A minibinder against a bacterial CMP deaminase

The surface this binder covers on its target, a bacterial CMP deaminase, is made mostly of loops, with a few helical residues alongside. It offers exposed backbone, several prolines and aromatic rings, and a number of positively charged side chains. The binder, a 78-residue protein, meets it mainly with β-strands.

Here is the target: MKDELTWDELFILQASLIAQKSKDPSTKVGCVIVNDDNVILSTGFNGFPRGIEEDWNDRWKRPEKYHWVEHAERNAIFNAARVGVSLNNSRAYLNWEPKPCADCTRALIQAGIKEVIGPNRPFAGVGAGKHYSIEHAEQMLREAGVRVRYFDLPPDLSEPPF

And here is the starting design: MASVFAIQRDGVLSIKDTLGQKFEVENGVVIDLNKDKVVARLPNVEPLDADVLKEDGKDVLNIYPAGEDEPIAKVVLD

This is the structural model for those sequences.
């Protein structure tokens, strides 16, 4: 065992831990936003907005869930907004491959986030093209100069904690 | 509420749920890896994704063509 986790390992694992708060029956996503000093500025996980009843199985069925659920990335951004923390020039870590949907991509760009990082862990539902465009998201990231970085986790860290 | 961790890679959907169950879907065949048994068949469509929902008090694994709202296979987990 090495002496300590790298920063990338730490923040991806923390995104995985934050994701455990999600009640999504399909994919639990976490997001950790950090600054250049490796200070965590915000976190978020996918789920219904605060105060919205999540314990209704029918609301989690497709396609109904897409009217209720907020993405981890946007939740992390809005959590920062709630407490008055700037995300300018920050970087965002996901517990899944760094392919944010178009809606999340627009939010990341407008918040001033300069880099999105995630593991080589393919997302089975890849923003479900029918509901979100990955192609437009990738184009916007390129045009805005937001870096996308895949980070290879060691084998013993590559599975979810459950 | 049960959930899944599912990865679609190189034509294989690998599924692990929060109840400790493991499945693979390859070439239209759903295999329960813990039991080493075929538990469902579906059209050979890629990419796929999955969820687990309660249906009549039982946990049900649903498998979808990616981007679709209707499952093409269901596996009762109880």
């Amino acid at each position: 065992m090495k002496d300590e986790l790298t920063w990338d390992e730490l923040f991806i694992l923390q995104a995985s831990l934050i994701a455990q708060k999600s009640k999504d029956p399909s994919t639990k996503v976490g997001c950790v936003i950090v600054n250049d000093d490796n200070v965590i500025l915000s976190t978020g996980f996918n789920g219904f907005p605060r105060g919205i009843e999540e314990d209704w199985n029918d609301r989690w069925k497709r396609p109904e869930k897409y009217h209720w659920v907020e993405h981890a990335e946007r939740n992390a951004i809005f959590n920062a907004a709630r407490v008055g923390v700037s995300l300018n020039n920050s970087r965002a870590y996901l517990n899944w491959e760094p392919k944010p949907c178009a809606d999340c991509t627009r939010a990341l760009i407008q918040a001033g986030i300069k880099e999105v990082i995630g593991p080589n862990r393919p997302f089975a539902g890849v923003g479900a093209g029918k509901h979100y465009s990955i192609e437009h998201a990738e184009q916007m990231l390129r045009e805005a100069g937001v870096r996308v970085r895949y980070f290879d986790l060691p084998p013993d860290l590559s599975e979810p904690p459950f | 509420m049960a959930s899944v961790f599912a990865i679609q890679r190189d034509g294989v959907l690998s599924i692990k749920d929060t109840l400790g169950q493991k499945f693979e879907v390859e070439n239209g065949v759903v295999i329960d890896l813990n039991k080493d048994k075929v538990v469902a068949r579906l059209p050979n469509v890629e990419p796929l994704d999955a969820d687990v929902l309660k249906e009549d008090g039982k946990d049900v694994l649903n498998i979808y063509p990616a981007g679709e709202d209707e499952p093409i296979a269901k596996v009762v987990l109880d």

At the outset, the binder's first and sixth strands run beside the target's Pro25 and Ser26, forming hydrogen bonds through their backbones. Binder Phe5 and Ile7 rest on a patch made of the target's Trp96, Arg121, Pro122, Pro160 and Phe162. Nearby, binder Asp49 and Asp51 form salt bridges with the target's Arg62.

Every structure and every change in binding that follows is a computed prediction, and none is a measurement. Each variant is made from the best design so far, which we call the template, and is compared with it. Mutations always refer to the binder.

1. We begin with S3Y/K54F/Y64F. In the starting design, binder Ser3 lies against the target's Pro25, the backbone of Lys54 hydrogen-bonds to the target's Asn57, and Tyr64 leans on the target's Arg62. This variant is far less likely to bind, by the model, and the starting design remains the template. No reliable binding arrangement emerges, so we have no new contacts to inspect. A tyrosine may be too bulky for serine's place beside the target loop, but with three mutations at once we cannot single one out.

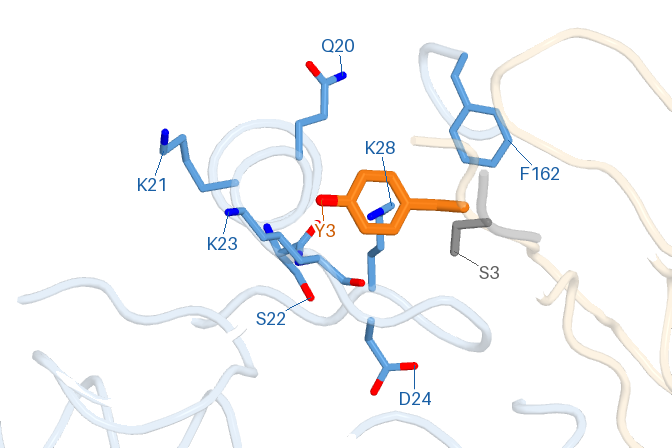
S3Y, with the variant laid onto the earlier design's pose near target Lys23, Asp24 and Phe162; in the close-ups the old side chain is gray, the new one orange and the target's residues blue. Only one of the repeated predictions is pictured each time, with dashes for its possible hydrogen bonds; the text follows the consensus of the predictions, so the two can differ.

2. Next is D17T, in the binder's second strand, where the aspartate only grazes the target's Phe162. Predicted affinity rises, and this variant becomes the template. The threonine makes the same faint contact, while binder Asp49 loses touch with the target's Ala124, so the contacts do not explain the gain. Threonine generally suits β-strands better than aspartate does, and it removes a negative charge near the target's acidic C-terminal end. Either could contribute.

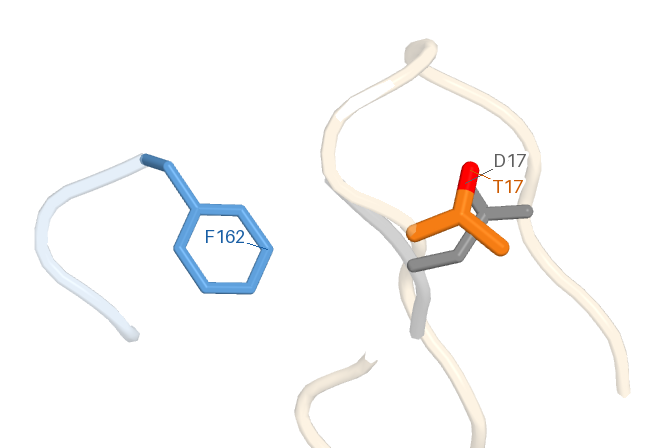
D17T beside the target's Phe162.

3. D49N changes an aspartate in the sixth strand that forms a salt bridge with the target's Arg62 and lies against its Gly125. The predicted effect is strongly negative, so we keep the template. The model can no longer place the binder with any certainty. Asparagine has nearly the size and shape of aspartate but no charge, which suggests that the pairing with the arginine matters a great deal.

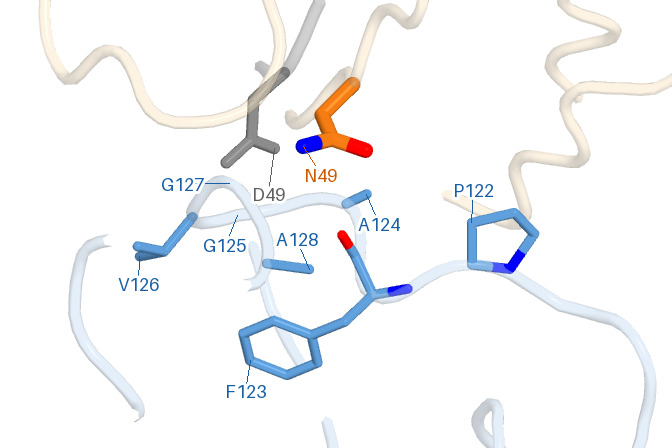
D49N with the target loop from Pro122 to Ala128.

4. With Q8T we move to the first strand, where the template's glutamine just brushes the target's Pro122. The variant is predicted to bind much more weakly and is set aside. It has no dependable docked structure, and so faint an original contact does not account for that. Position 8 sits between Ile7 and Arg9, both of which engage the target, so a branched side chain here might disturb how the strand presents them.

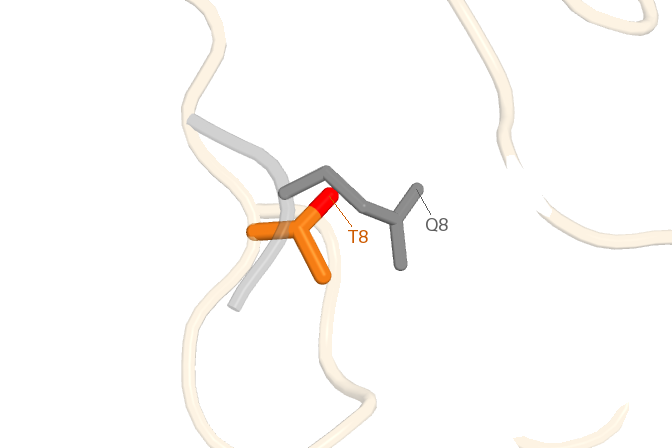
Q8T, with the variant laid onto the earlier design's pose and no target residue close enough to be drawn.

5. T17I returns to the threonine at the fringe of the target's Phe162. Predicted affinity falls sharply, and threonine stays. The position of the binder becomes uncertain, and again the contacts offer no explanation. Isoleucine is also uncharged and also favors strands, so those properties alone cannot be what this position needs. Taking aspartate, threonine and isoleucine together, we might infer a preference for a small, polar, neutral side chain.

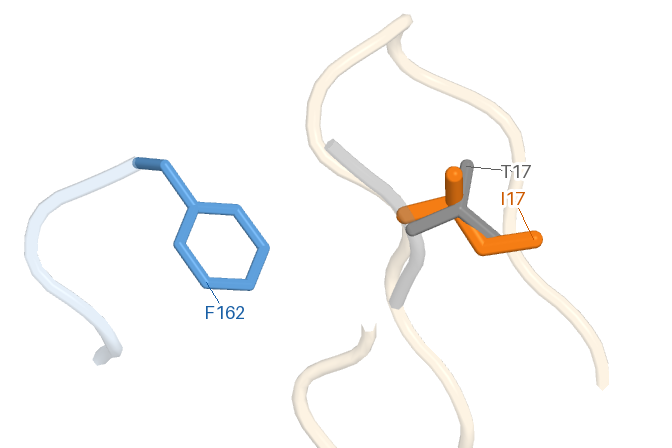
T17I next to the target's Phe162.

6. Now consider D49P, which replaces the aspartate that pairs with the target's Arg62 and touches its Gly125. By the model, binding becomes far less likely, and the template is unchanged. No trustworthy complex is predicted. Proline lacks a backbone NH and can distort a strand, but it also shares with asparagine the loss of the negative charge, the simplest explanation for both results.

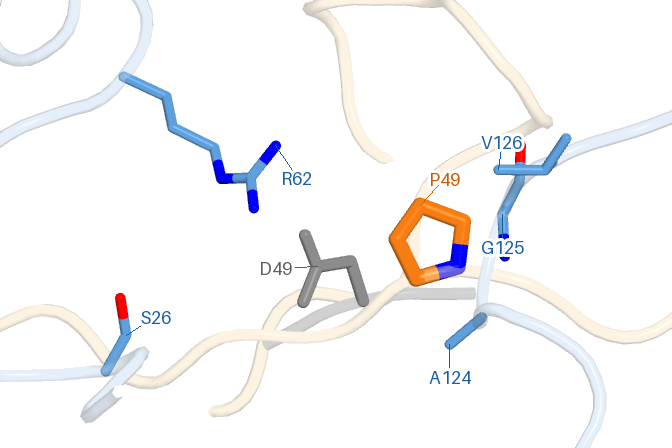
D49P among the target's Ser26, Arg62, Ala124, Gly125 and Val126.

7. D51N alters the other aspartate that forms a salt bridge with the target's Arg62, one that also rests on its Pro25 and Ser26. The predicted effect is negative, and we retain Asp51. The asparagine keeps the contacts with Pro25 and Ser26 but loses the salt bridge. Elsewhere, binder Asp49 regains the target's Ala124 and binder Asp69 gains a hydrogen bond to its His131, evidently without making up the difference. Charge seems to count here too, though less than at position 49.

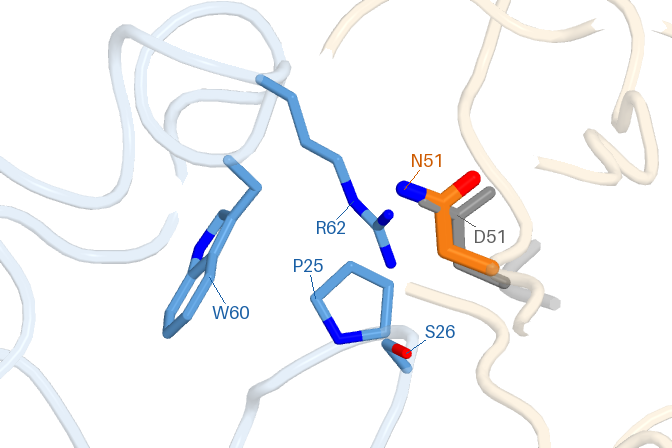
D51N with the target's Pro25, Ser26, Trp60 and Arg62.

8. S14T/Q21N/L42M combines mutations in the second strand, the third strand and a loop. None of the original residues has a lasting contact with the target. This variant is predicted to bind more tightly, and all three mutations pass into the template. The new side chains make no lasting contact either. Instead, binder Val4 gains a backbone hydrogen bond with the target's Ser26 and Asp69 bonds to its His131, while Ser3 loses a hydrogen bond to the backbone of its Pro25. The benefit is presumably indirect, through the binder's own structure, and we cannot assign it to any one mutation.

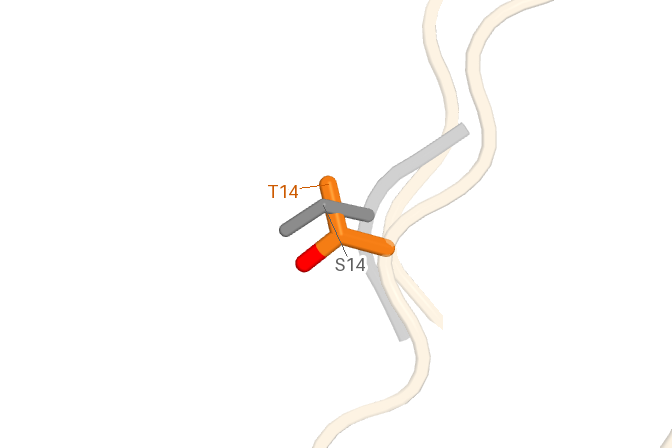
S14T, with no target residue near enough to be drawn.

9. D69A concerns a binder loop, where the aspartate touches the target's Arg62 and Pro63, forms a salt bridge with its Lys130 and hydrogen-bonds to its His131. Predicted affinity falls, so the aspartate is kept. Alanine still reaches Arg62 and Pro63, but both polar interactions disappear. A methyl group can preserve close contact but cannot stand in for a carboxylate, and that probably explains the loss.

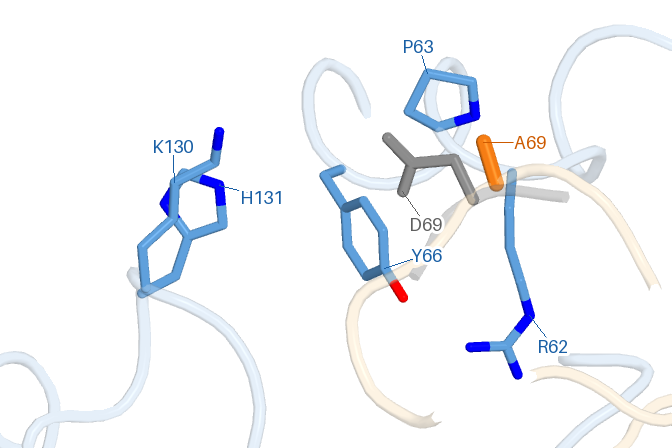
D69A with the target's Arg62, Pro63, Tyr66, Lys130 and His131.

10. L13F changes a second-strand leucine that has only a glancing contact with the target's Ala124. The variant is more likely to bind, by the model, and takes over as the template. The phenylalanine itself has no persistent contact with the target. Binder Ser3 recovers its hydrogen bond to the backbone of the target's Pro25, and Asp49 gains one to its Ser26. Meanwhile, backbone hydrogen bonds are lost between binder Val4 and target Ser26, and between binder Leu48 and target Gly125. Perhaps the ring adjusts packing within the binder and reseats its strands, but this exchange of contacts does not settle the reason.

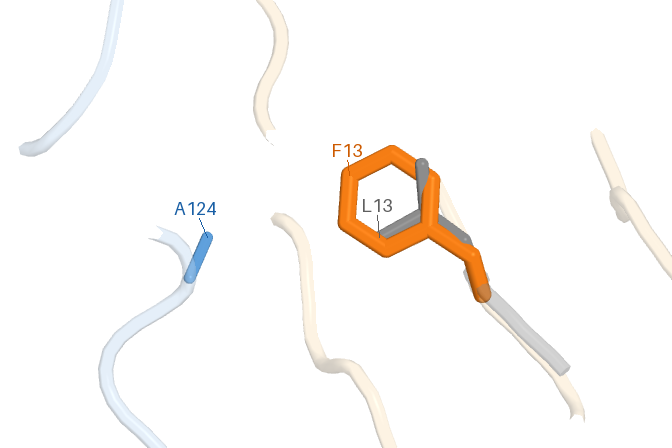
L13F and the target's Ala124.

11. In L53W, the residue replaced is a sixth-strand leucine nestled among the target's Pro25, Trp60 and Lys61. Here the predicted effect is large and negative, and leucine remains. Tryptophan keeps those neighbors and even reaches the target's Asn57. However, binder Ser3 loses its hydrogen bonds to the backbone of the target's Asp24 and Pro25, and binder Asp51 comes away from Pro25. The larger ring appears to wedge the binder off this loop, so a side chain can touch more of the target while the whole fits less well.

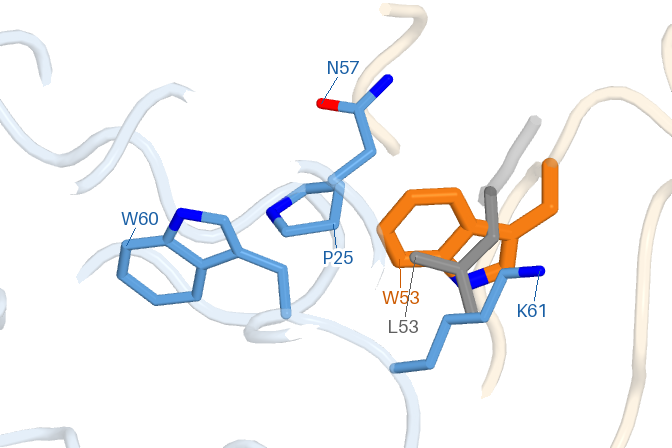
L53W among the target's Pro25, Asn57, Trp60 and Lys61.

12. A6M/A50R/L53E changes that same leucine and two alanines. Binder Ala6 lightly touches the target's Trp96, Pro122 and Ala124, and the backbone of Ala50 hydrogen-bonds to its Ser26. The variant is predicted to bind far more weakly, and none of these mutations is kept. The model finds no convincing way to dock it. Long side chains could crowd both alanine sites, the arginine brings positive charge toward the target's Arg62, and glutamate gives up leucine's hydrophobic contact. We cannot separate these possibilities.

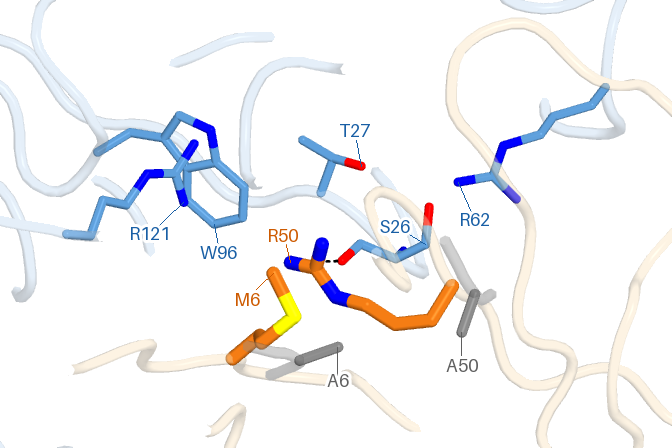
A50R and A6M with the target's Ser26, Thr27, Arg62, Trp96 and Arg121.

13. S3R/R9V/D49E involves three hydrogen-bonding residues. Binder Ser3 bonds to the backbone of the target's Asp24 and Pro25, and Arg9 bonds to the backbone of its Asn120 while lying along Pro122. Binder Asp49 engages the target's Ser26, Arg62 and Ala124. Predicted affinity drops steeply, and the template stands. The binding arrangement is left unresolved. Arginine is much larger than serine, valine's side chain cannot hydrogen-bond, and glutamate holds its charge farther out. Since they come together, we do not learn whether glutamate alone could serve at position 49.

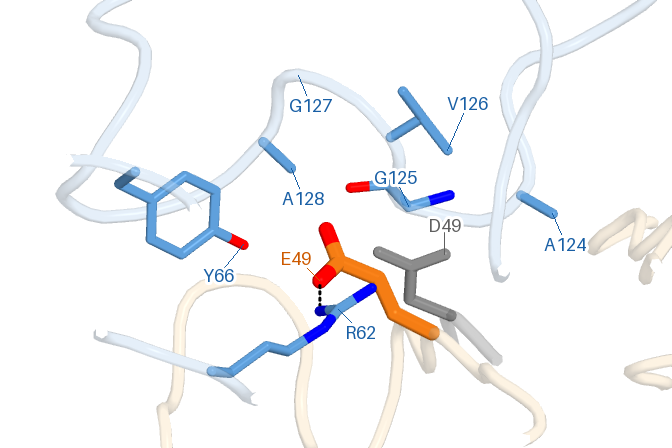
D49E with the target's Arg62, Tyr66 and the loop from Ala124 to Ala128.

14. We turn to F5M/P47L/A66M. Binder Phe5 sits among the target's Trp96, Arg121, Pro160 and Phe162. Binder Pro47 skims the target's Val126, and binder Ala66 skims its Gly125 and Ala128. The model makes this variant much less likely to bind, so it is dropped. Met5 retains the other neighbors but loses Arg121, and Leu47 has no stable contact. Met66 now rests on the target's Ala124 and Ala128, while binder Asp49 loses its hydrogen bond to Ser26. A flat ring plausibly suits the aromatic patch and its arginine better than a flexible chain, although the other mutations may share the responsibility.

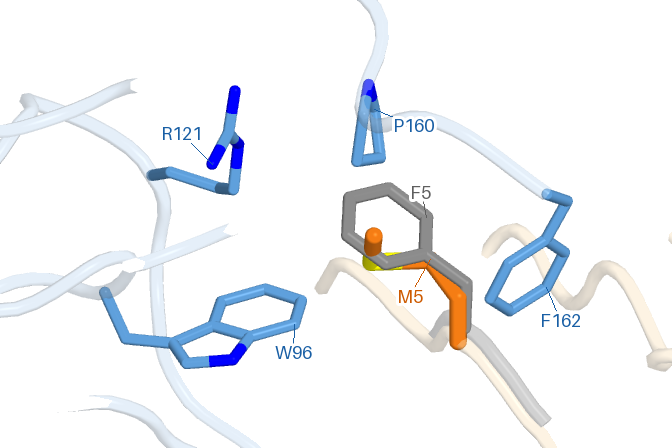
F5M with the target's Trp96, Arg121, Pro160 and Phe162.

15. R9A/A50R/L53R revisits binder Arg9, at the target's Asn120 and Pro122; Ala50, at its Ser26; and Leu53, at its Pro25, Trp60 and Lys61. The predicted effect is heavily negative, and we stay with the template. No credible complex results. Alanine cannot supply the side-chain hydrogen bond of Arg9, and the new arginines sit near the target's Lys61 and Arg62, where repulsion is likely. These are reasonable suspects, but none is tested alone.

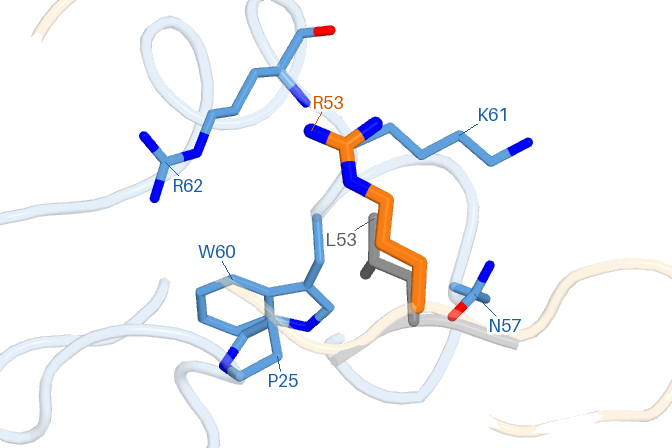
L53R, with the variant laid onto the earlier design's pose beside the target's Pro25, Asn57, Trp60, Lys61 and Arg62.

16. In M1L/A6L/Y64D, binder Met1 starts out against the target's Trp60, Ala6 at the edge of its Trp96, Pro122 and Ala124, and Tyr64 against its Arg62. This variant is predicted to bind much more weakly and is not carried forward. Its placement on the target is too uncertain to interpret. Leucine may crowd position 6, and aspartate, despite its complementary charge, cannot offer the arginine a broad ring to lie on. The share of each mutation is unknown.

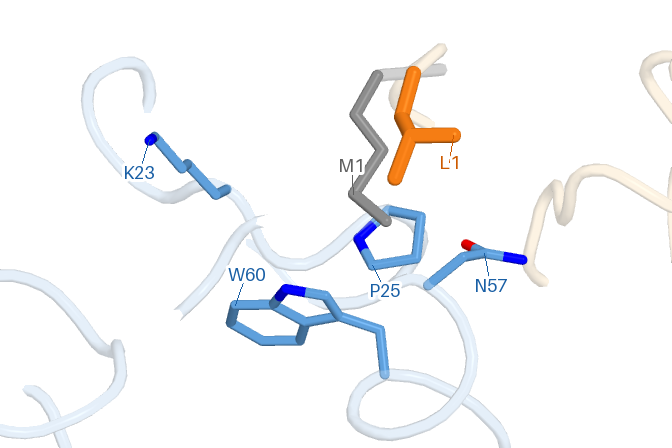
M1L near the target's Lys23, Pro25, Asn57 and Trp60.

The best design overall is variant 10, which carries L13F/S14T/D17T/Q21N/L42M. It is far more likely to bind than the starting design, by the model, and its interface is predicted with confidence.

Its sequence is: MASVFAIQRDGVFTIKTTLGNKFEVENGVVIDLNKDKVVARMPNVEPLDADVLKEDGKDVLNIYPAGEDEPIAKVVLD

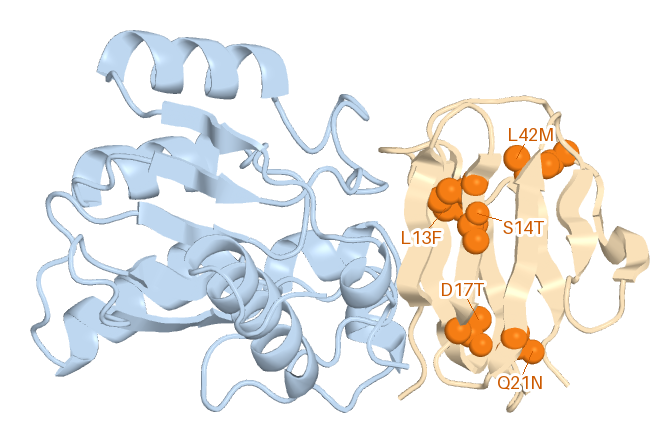
The whole final complex, with the target pale blue, the binder pale orange and the side chains that differ from the start as orange spheres.

So what does this target want from a binder? The predictions favor negative charge facing the target's Arg62, from binder Asp49 above all and from Asp51 as well. They also prefer aspartate to alanine at binder position 69, although its polar contacts with the target's Lys130 and His131 do not persist in the final model. They favor a close fit along the target's Asp24 to Ser26, held by binder Ser3 and the backbones of Val4, Ala50 and Val52, with a medium-sized hydrophobic residue, Leu53, against the target's Trp60.

Across the interface, binder Phe5 and Ile7 cover the patch around the target's Trp96 and Arg121, Arg9 reaches the backbone of its Asn120, and Lys16 pairs with its Glu159. Keeping these, along with Tyr64 and small residues at positions 3, 6 and 50, is consistent with the predictions, but none was changed in isolation.

The predictions argue against neutralizing the aspartates at 49, 51 and 69, putting tryptophan at 53, or assuming that a peripheral residue is free to change, as Q8T and T17I show. The predicted gains all come from positions with little or no direct contact, in variants that leave the central side chains intact.